The target is a predicted Fe-Mo cluster-binding protein of the NifX family from Desulfuromusa.

Target sequence: MLIAIASKSGELVDQHFGQAEMFRIYDYKKDNPQQISAVSVNKFSDETPGHSFSEQRFSQVVAALQGCRAVAVSQIGEIPEQQLILSGIQPVKTQATIVEALKLAHDSVCTGKCQGGSVPGGCPHQ

Starting binder: SLARRFYLFYKKVRRLFRRLIKKGYSSESYDIIKQYYKIFYAHIKILKYLIKKSSGKERKAFKKLYKLYKKLYKKFERYLQ

Predicted starting complex, target first:
């Protein structure tokens, strides 16, 4: 399972989704998660008055996360959060360590599959 | 499938690139292509990893995608120079 992490430090989830300029791409493994890539992006949300975000840059950030099942960020706006879900990417808000965030993101993807009422009493696990 | 997602994205970006170069040089087109150049750099690393972790038909598909991504990446590089 590929999971994107908004981390500048490399230790914690420390970037807001709209302000993130890099995502670390992990292959989640229960015992030994592995960072396999990092993608640099132009942030899509400026704090300039009168400007909410760039739709072009937002589209490119979502495209950069192609193949990821989830993205862990420190904060995310309601509209970007909904757009990620529509794109098949589960957003996860946390400020935890990368290791803890990967587990949280994996579990959120699994829970999201079950909450649709498709299979009573269980969620498929890897 | 994951290979299909990478392929559809590749096709979308290739089509966009062809459209942008027909318009001629602009700072906006340059910035858009520069961002996809960075994305492709990262995706090529992911595809290389997925080749190693896959087998059979899936591995063959990722190998083909890797070649397609590298080819378009080189075109971005020439444009950005």
């Amino acid at each position: 399972m590929l999971i994107a992490i908004a981390s500048k430090s490399g230790e914690l989830v420390d970037q807001h989704f709209g302000q993130a300029e890099m995502f670390r791409i992990y292959d989640y493994k229960k015992d030994n998660p592995q960072q396999i890539s990092a993608v640099s992006v132009n942030k899509f949300s400026d704090e300039t008055p009168g400007h909410s975000f760039s739709e072009q840059r937002f589209s490119q950030v979502v495209a950069a996360l192609q193949g990821c099942r989830a993205v862990a960020v420190s904060q995310i706006g309601e509209i970007p959060e909904q757009q990620l879900i529509l794109s098949g990417i589960q957003p996860v808000k946390t400020q935890a360590t990368i290791v803890e965030a990967l587990k949280l993101a994996h579990d959120s993807v699994c829970t999201g599959k079950c909450q649709g009422g498709s299979v009573p009493g269980g969620c498929p696990h890897q | 499938s994951l290979a299909r997602r990478f392929y559809l994205f590749y096709k979308k970006v290739r089509r966009l690139f062809r459209r942008l170069i027909k318009k001629g040089y602009s700072s906006e087109s340059y910035d858009i292509i520069k961002q996809y150049y960075k994305i492709f750099y990262a995706h090529i690393k992911i595809l290389k990893y997925l080749i190693k972790k896959s087998s059979g038909k899936e591995r063959k598909a990722f190998k083909k995608l890797y070649k397609l991504y590298k080819k378009l990446y080189k075109k971005f590089e020439r444009y950005l120079q």

All structures here are computed models, so every effect on binding is a prediction, not a measurement.

## Mutant 1: I32L+I46V

In the starting binder, our first template, I32 rests against target Q56 and makes a backbone hydrogen bond to Q60, while I46 lies on target I25, I36 and S37. The pair is expected to hurt. L32 only grazes its partners, V46 no longer reaches S37, and binder Y36 loses target Q60. Both replacements remain hydrophobic, so the likely problem is shape and reach.

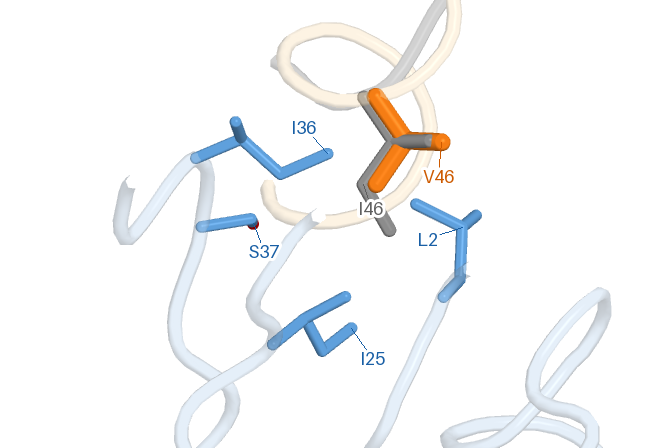
I46V beside target L2, I25, I36 and S37, with the old side chain gray, the new one orange and target residues blue. Throughout, dashed lines are the polar contacts of just the one model drawn; the text goes by what most predictions agree on, which may be fewer bonds.

## Mutant 2: F6Y+K75E

Binder F6 just brushes target Q66, and K75 has no lasting contact. These changes are expected to help, and the mutant becomes the template. Y6 lies against target Q66 and G67 and hydrogen-bonds to the Q66 backbone, while binder K53 gains a salt bridge to target D27. Either gain could contribute, though the two changes cannot be separated.

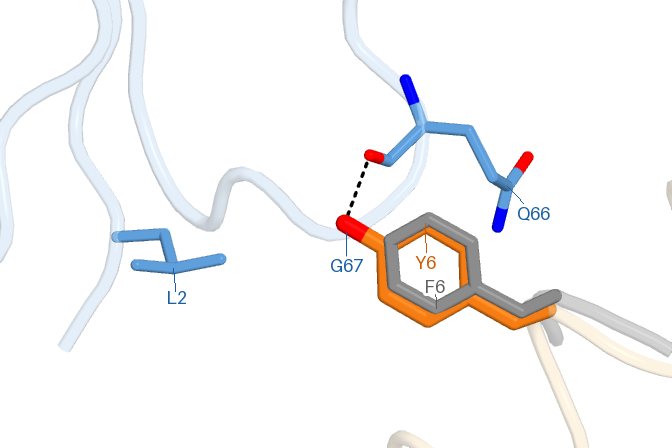
F6Y with target L2, Q66 and G67.

## Mutant 3: Y6F+Q35W

Y6 holds the target's Q66–G67 loop. Binder Q35 hydrogen-bonds to the backbone of target S40 and N42, and touches V41 and Q60. The combination is expected to hurt badly. The binder shifts, W35 lies against target F44 and Q60, and both positions lose their hydrogen bonds. A bulky indole probably cannot replace an amide that pairs with exposed backbone.

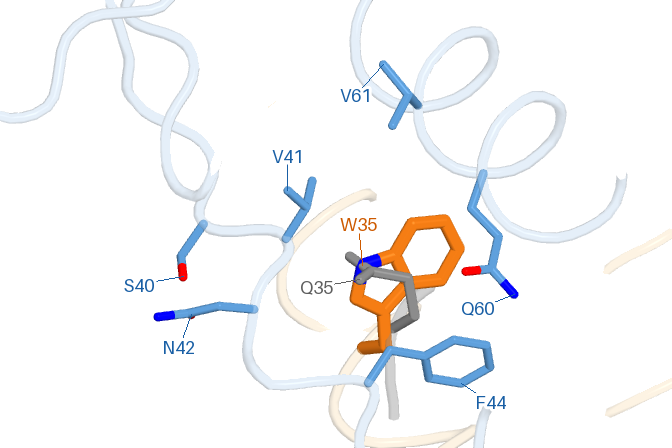
Q35W with target S40, V41, N42, F44, Q60 and V61.

## Mutant 4: Y6F+Y49R

Y6 is changed again, now with Y49, which hydrogen-bonds to target D27 and rests on D27 and I36. This too is expected to hurt a great deal. F6 keeps the loop contact without the hydrogen bond. R49 forms a salt bridge with D27 but also approaches target K29, and binder A42 loses its backbone bond to target S37. Repulsion and altered seating may outweigh the new ion pair.

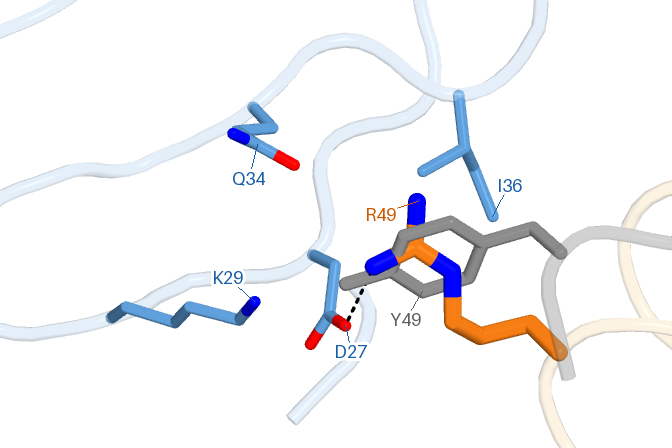
Y49R with target D27, K29, Q34 and I36.

## Mutant 5: Y36S+I39F

Binder Y36 and I39 both touch target Q60, and I39 also reaches A64. Replacing them is expected to hurt severely. The pose moves, putting S36 against target F44 and F39 against V39, N42, A63 and A64. Binder I32 lets go, and Q35 loses its bond to target S40. The larger ring at 39 may force this rearrangement.

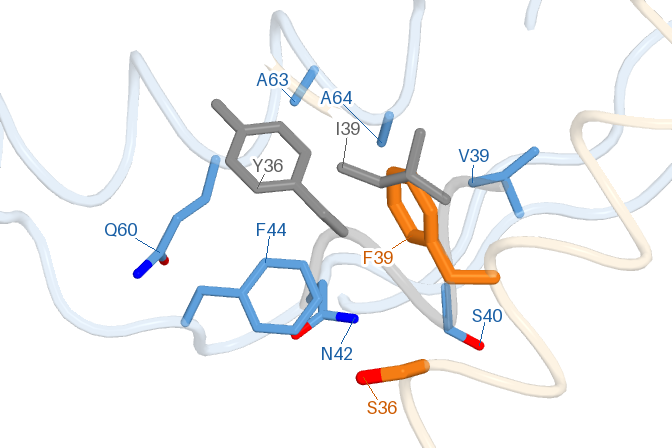
I39F and Y36S with target V39, S40, N42, F44, Q60, A63 and A64.

## Mutant 6: K45L+K53L

Binder K45 skims target I36 and S37, while K53 pairs with D27. The leucines are expected to hurt substantially. L45 gains no real purchase, and L53 hardly meets D27. The lost salt bridge is the likeliest cause, since a hydrocarbon offers a carboxylate little.

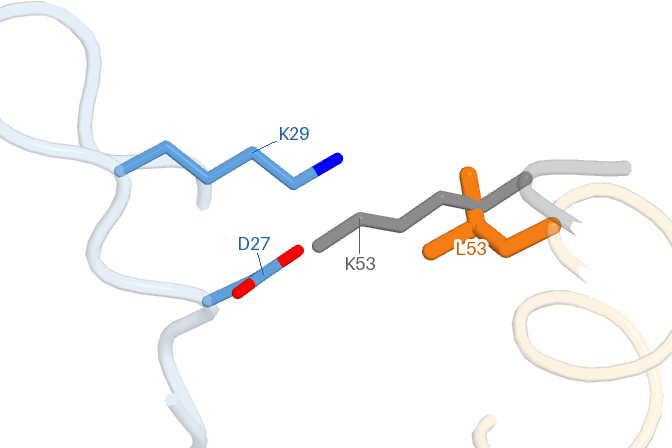
K53L with target D27 and K29.

## Mutant 7: Y6L+Y36Q

These binder tyrosines contact the target's Q66–G67 loop and Q60, respectively. Exchanging both is expected to hurt greatly. L6 only brushes Q66, Q36 finds no stable partner, binder I32 disengages, and H43 trades its backbone partner from target A64 to Q66. The rings may supply broad surfaces that the smaller residues lack.

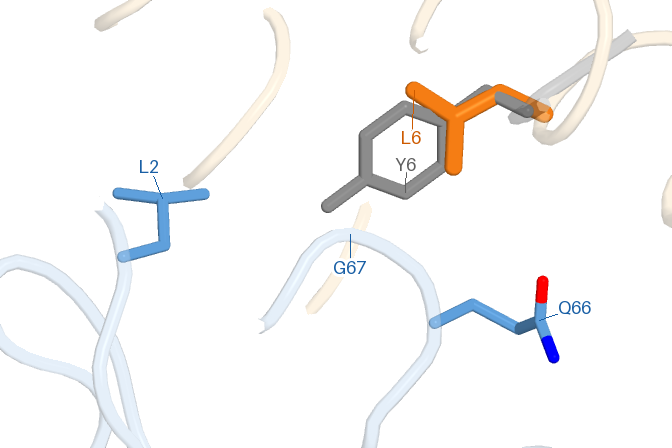
Y6L with target L2, Q66 and G67.

## Mutant 8: I32Q+Q35W

Binder I32 sits by target Q56 and Q60, and Q35 bonds to S40 and N42. This mutant is expected to hurt considerably. Q32 makes no persistent contact, and W35 touches target V41 and Q60 without hydrogen bonds. Tryptophan has now fared poorly with different partners, suggesting that the glutamine's bonds matter.

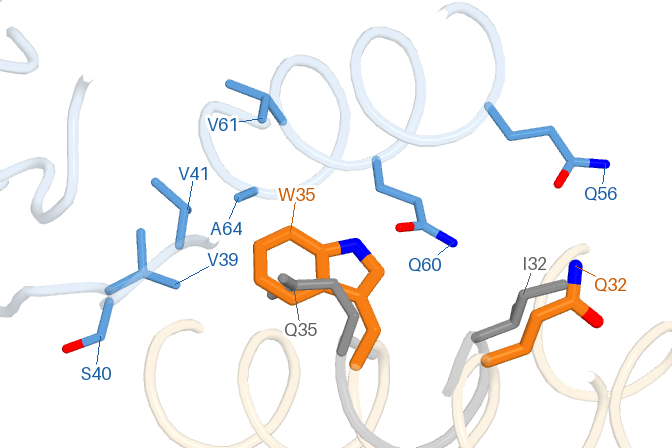
Q35W and I32Q with target V39, S40, V41, Q56, Q60, V61 and A64.

## Mutant 9: I32A+K53E

Here I32, against target Q56 and Q60, is shortened, and K53, paired with target D27, has its charge reversed. The result is expected to hurt. A32 loses contact, as does binder Y36, while E53 forms a salt bridge with target K29 instead. That alternative partner may explain why the penalty is milder than in the leucine mutant.

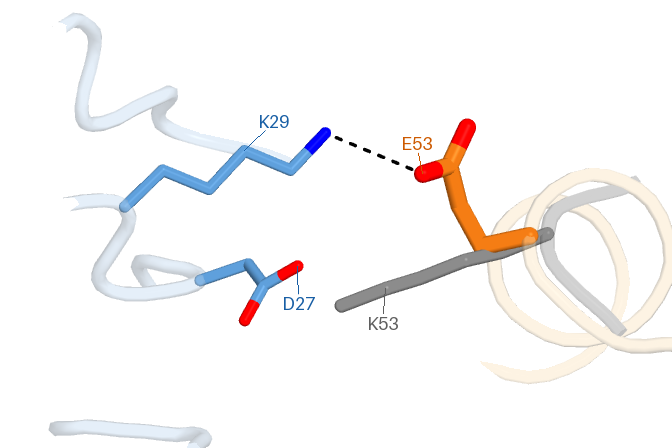
K53E with target D27 and K29.

## Mutant 10: A42I+I46L

Binder A42 sits against target V39 and makes a backbone bond to S37, with I46 nearby on I25, I36 and S37. The changes are expected to hurt heavily. The model no longer places the binder reliably, so there are no new contacts to interpret. Plausibly, this close approach to the target's strands leaves no room for a larger or differently branched side chain.

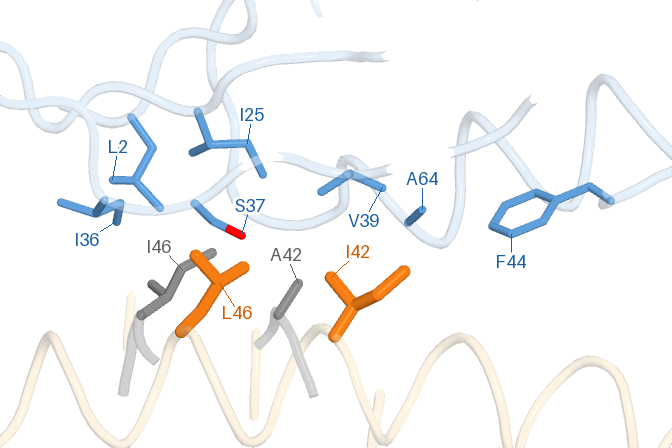
I46L and A42I with target L2, I25, I36, S37, V39, F44 and A64.

## Mutant 11: I32M+Y49D

Binder I32 contacts target Q56 and Q60, and Y49 hydrogen-bonds to D27. This pairing is expected to hurt sharply. M32 only skims Q56. D49 still touches target I36 but puts a negative charge beside D27, probably turning a favorable contact into repulsion.

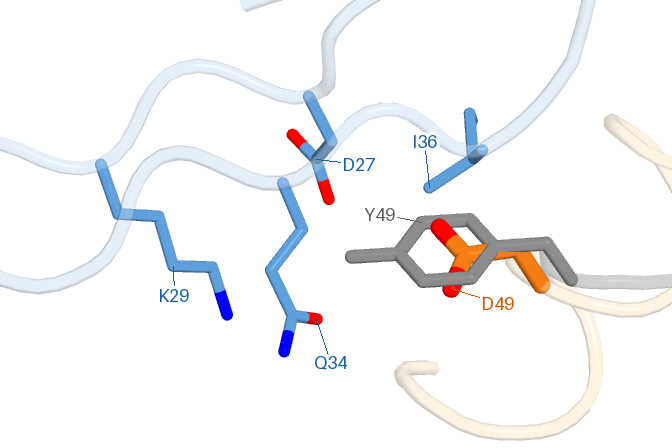
Y49D with target D27, K29, Q34 and I36.

## Mutant 12: F9T+L47I

Binder F9 leans on target A63, while L47 has no regular contact. The changes are expected to help, and both enter the template. T9 hydrogen-bonds to target Q66, binder R5 now touches Q66 too, and I47 stays off the interface. A small polar residue may suit this edge, though an indirect effect of I47 is also possible.

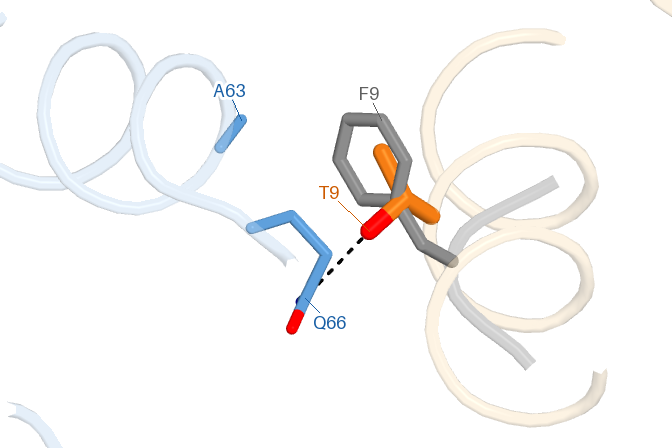
F9T with target A63 and Q66.

## Mutant 13: L16E+K64R

Binder L16 lightly touches target Q56, and K64 has no steady partner. This mutant is expected to help, and it becomes the template. Neither new residue adds a contact. Elsewhere, binder H43 settles against target A64 and K53 is no longer close to target K29, but R5 and T9 lose their interactions with Q66. The contacts give no clear explanation for the gain.

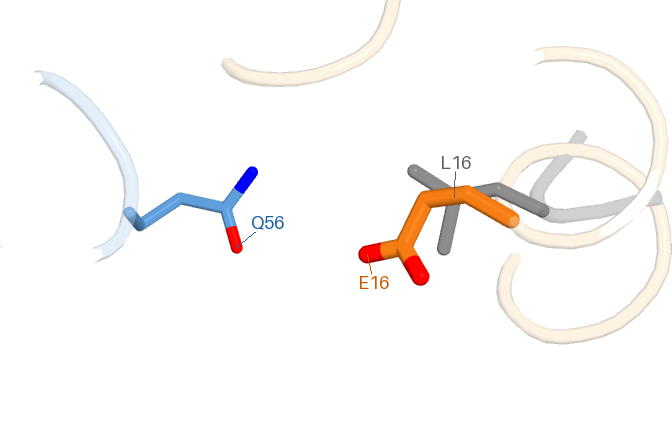
L16E with target Q56.

## Mutant 14: Y6F+E16D

Binder Y6 bonds to the backbone of target Q66, and E16 grazes Q56. The pair is expected to make little difference, so the template stays. F6 rests on target L2 and G67, and D16 loses contact. The tyrosine hydroxyl looks dispensable here, which points toward the partner changes in the earlier Y6F mutants.

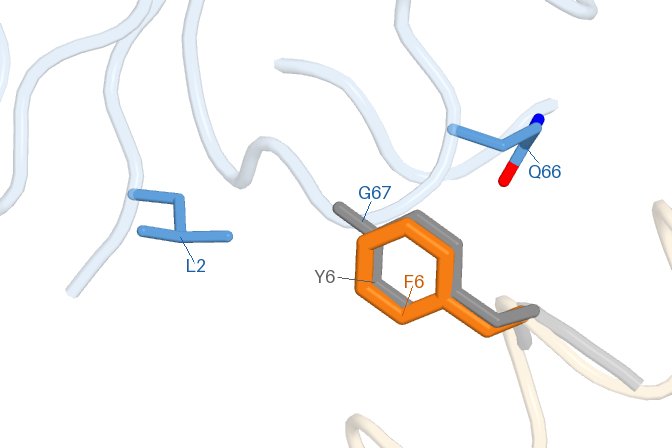
Y6F with target L2, Q66 and G67.

## Mutant 15: I46W+Y49W

Binder I46 covers target I25, I36 and S37, and Y49 meets D27 and I36. The tryptophans are expected to hurt markedly. No dependable binding arrangement emerges, perhaps because indoles a helical turn apart overfill a snug surface.

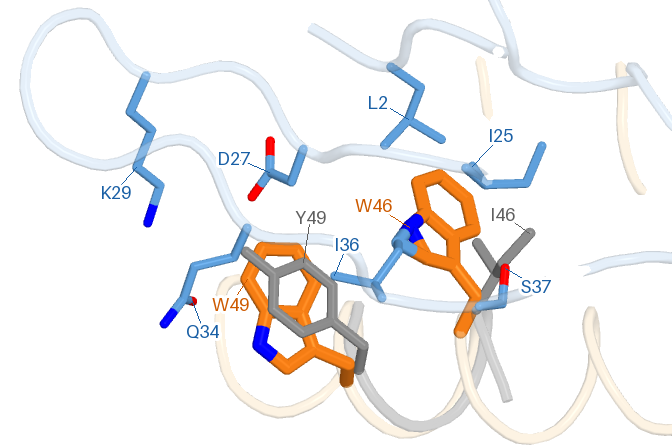
I46W and Y49W with target L2, I25, D27, K29, Q34, I36 and S37.

## Mutant 16: I32E+Y49H

Once more the changes fall on I32, by target Q56 and Q60, and Y49, by target D27 and I36. They are expected to leave binding about the same, and the template is kept. E32 preserves the isoleucine's contacts, H49 preserves the tyrosine's, and binder Y36 gains a hydrogen bond to target Q56. Position 32 apparently need not be hydrophobic, and another ring that donates a hydrogen bond can serve at 49.

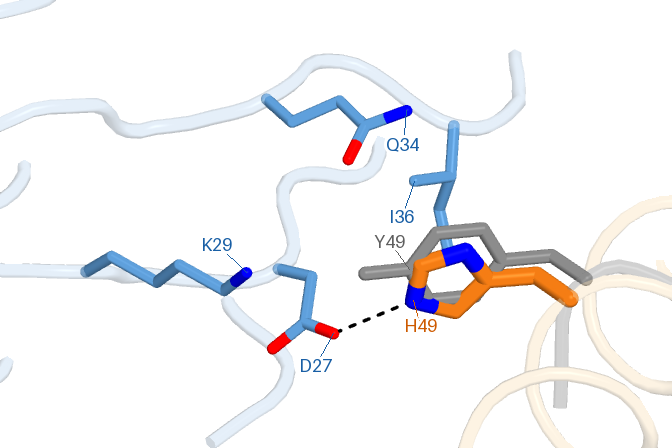
Y49H with target D27, K29, Q34 and I36.

## What the target favors

The best design is mutant 13, carrying F6Y+F9T+L16E+L47I+K64R+K75E. It has a confidently modeled interface and is predicted to bind far better than the start.

Final binder: SLARRYYLTYKKVRREFRRLIKKGYSSESYDIIKQYYKIFYAHIKIIKYLIKKSSGKERKAFKRLYKLYKKLYKEFERYLQ

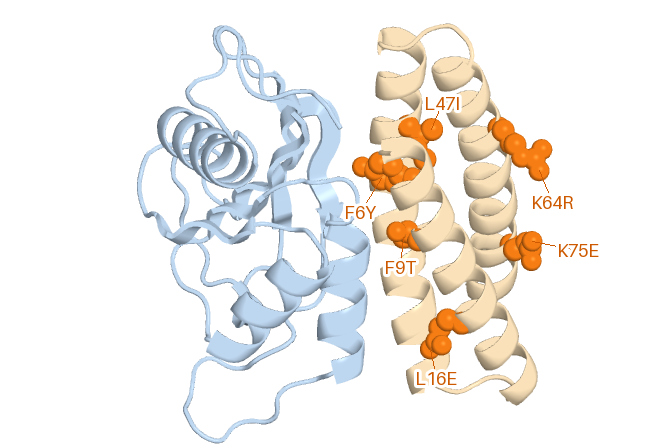
The final complex, with the target pale blue, the binder pale orange and side chains that differ from the start as orange spheres.

The predictions favor leaving the binder's second helix largely intact, though the paired changes make each assignment an inference. At its center, they favor a small A42 against target V39 and S37, and isoleucine at 46 over target I25, I36 and S37. Binder I39 and H43 meet target A64, Y36 covers Q60, and Q35 supplies an amide for the backbone of target S40 and N42. Position 32 does best with isoleucine or glutamate, which retain target Q56 and Q60.

Near target D27, the models prefer tyrosine or histidine at binder 49 and lysine at 53. On the first helix, they favor an aromatic ring at 6 against the target's Q66–G67 loop, while threonine is accepted at 9.

The things to avoid are added bulk at binder 35, 39, 42 or 46, arginine or aspartate at 49, and stripping the charge from 53. The predicted gains all come from changes at the rim of the interface or away from it.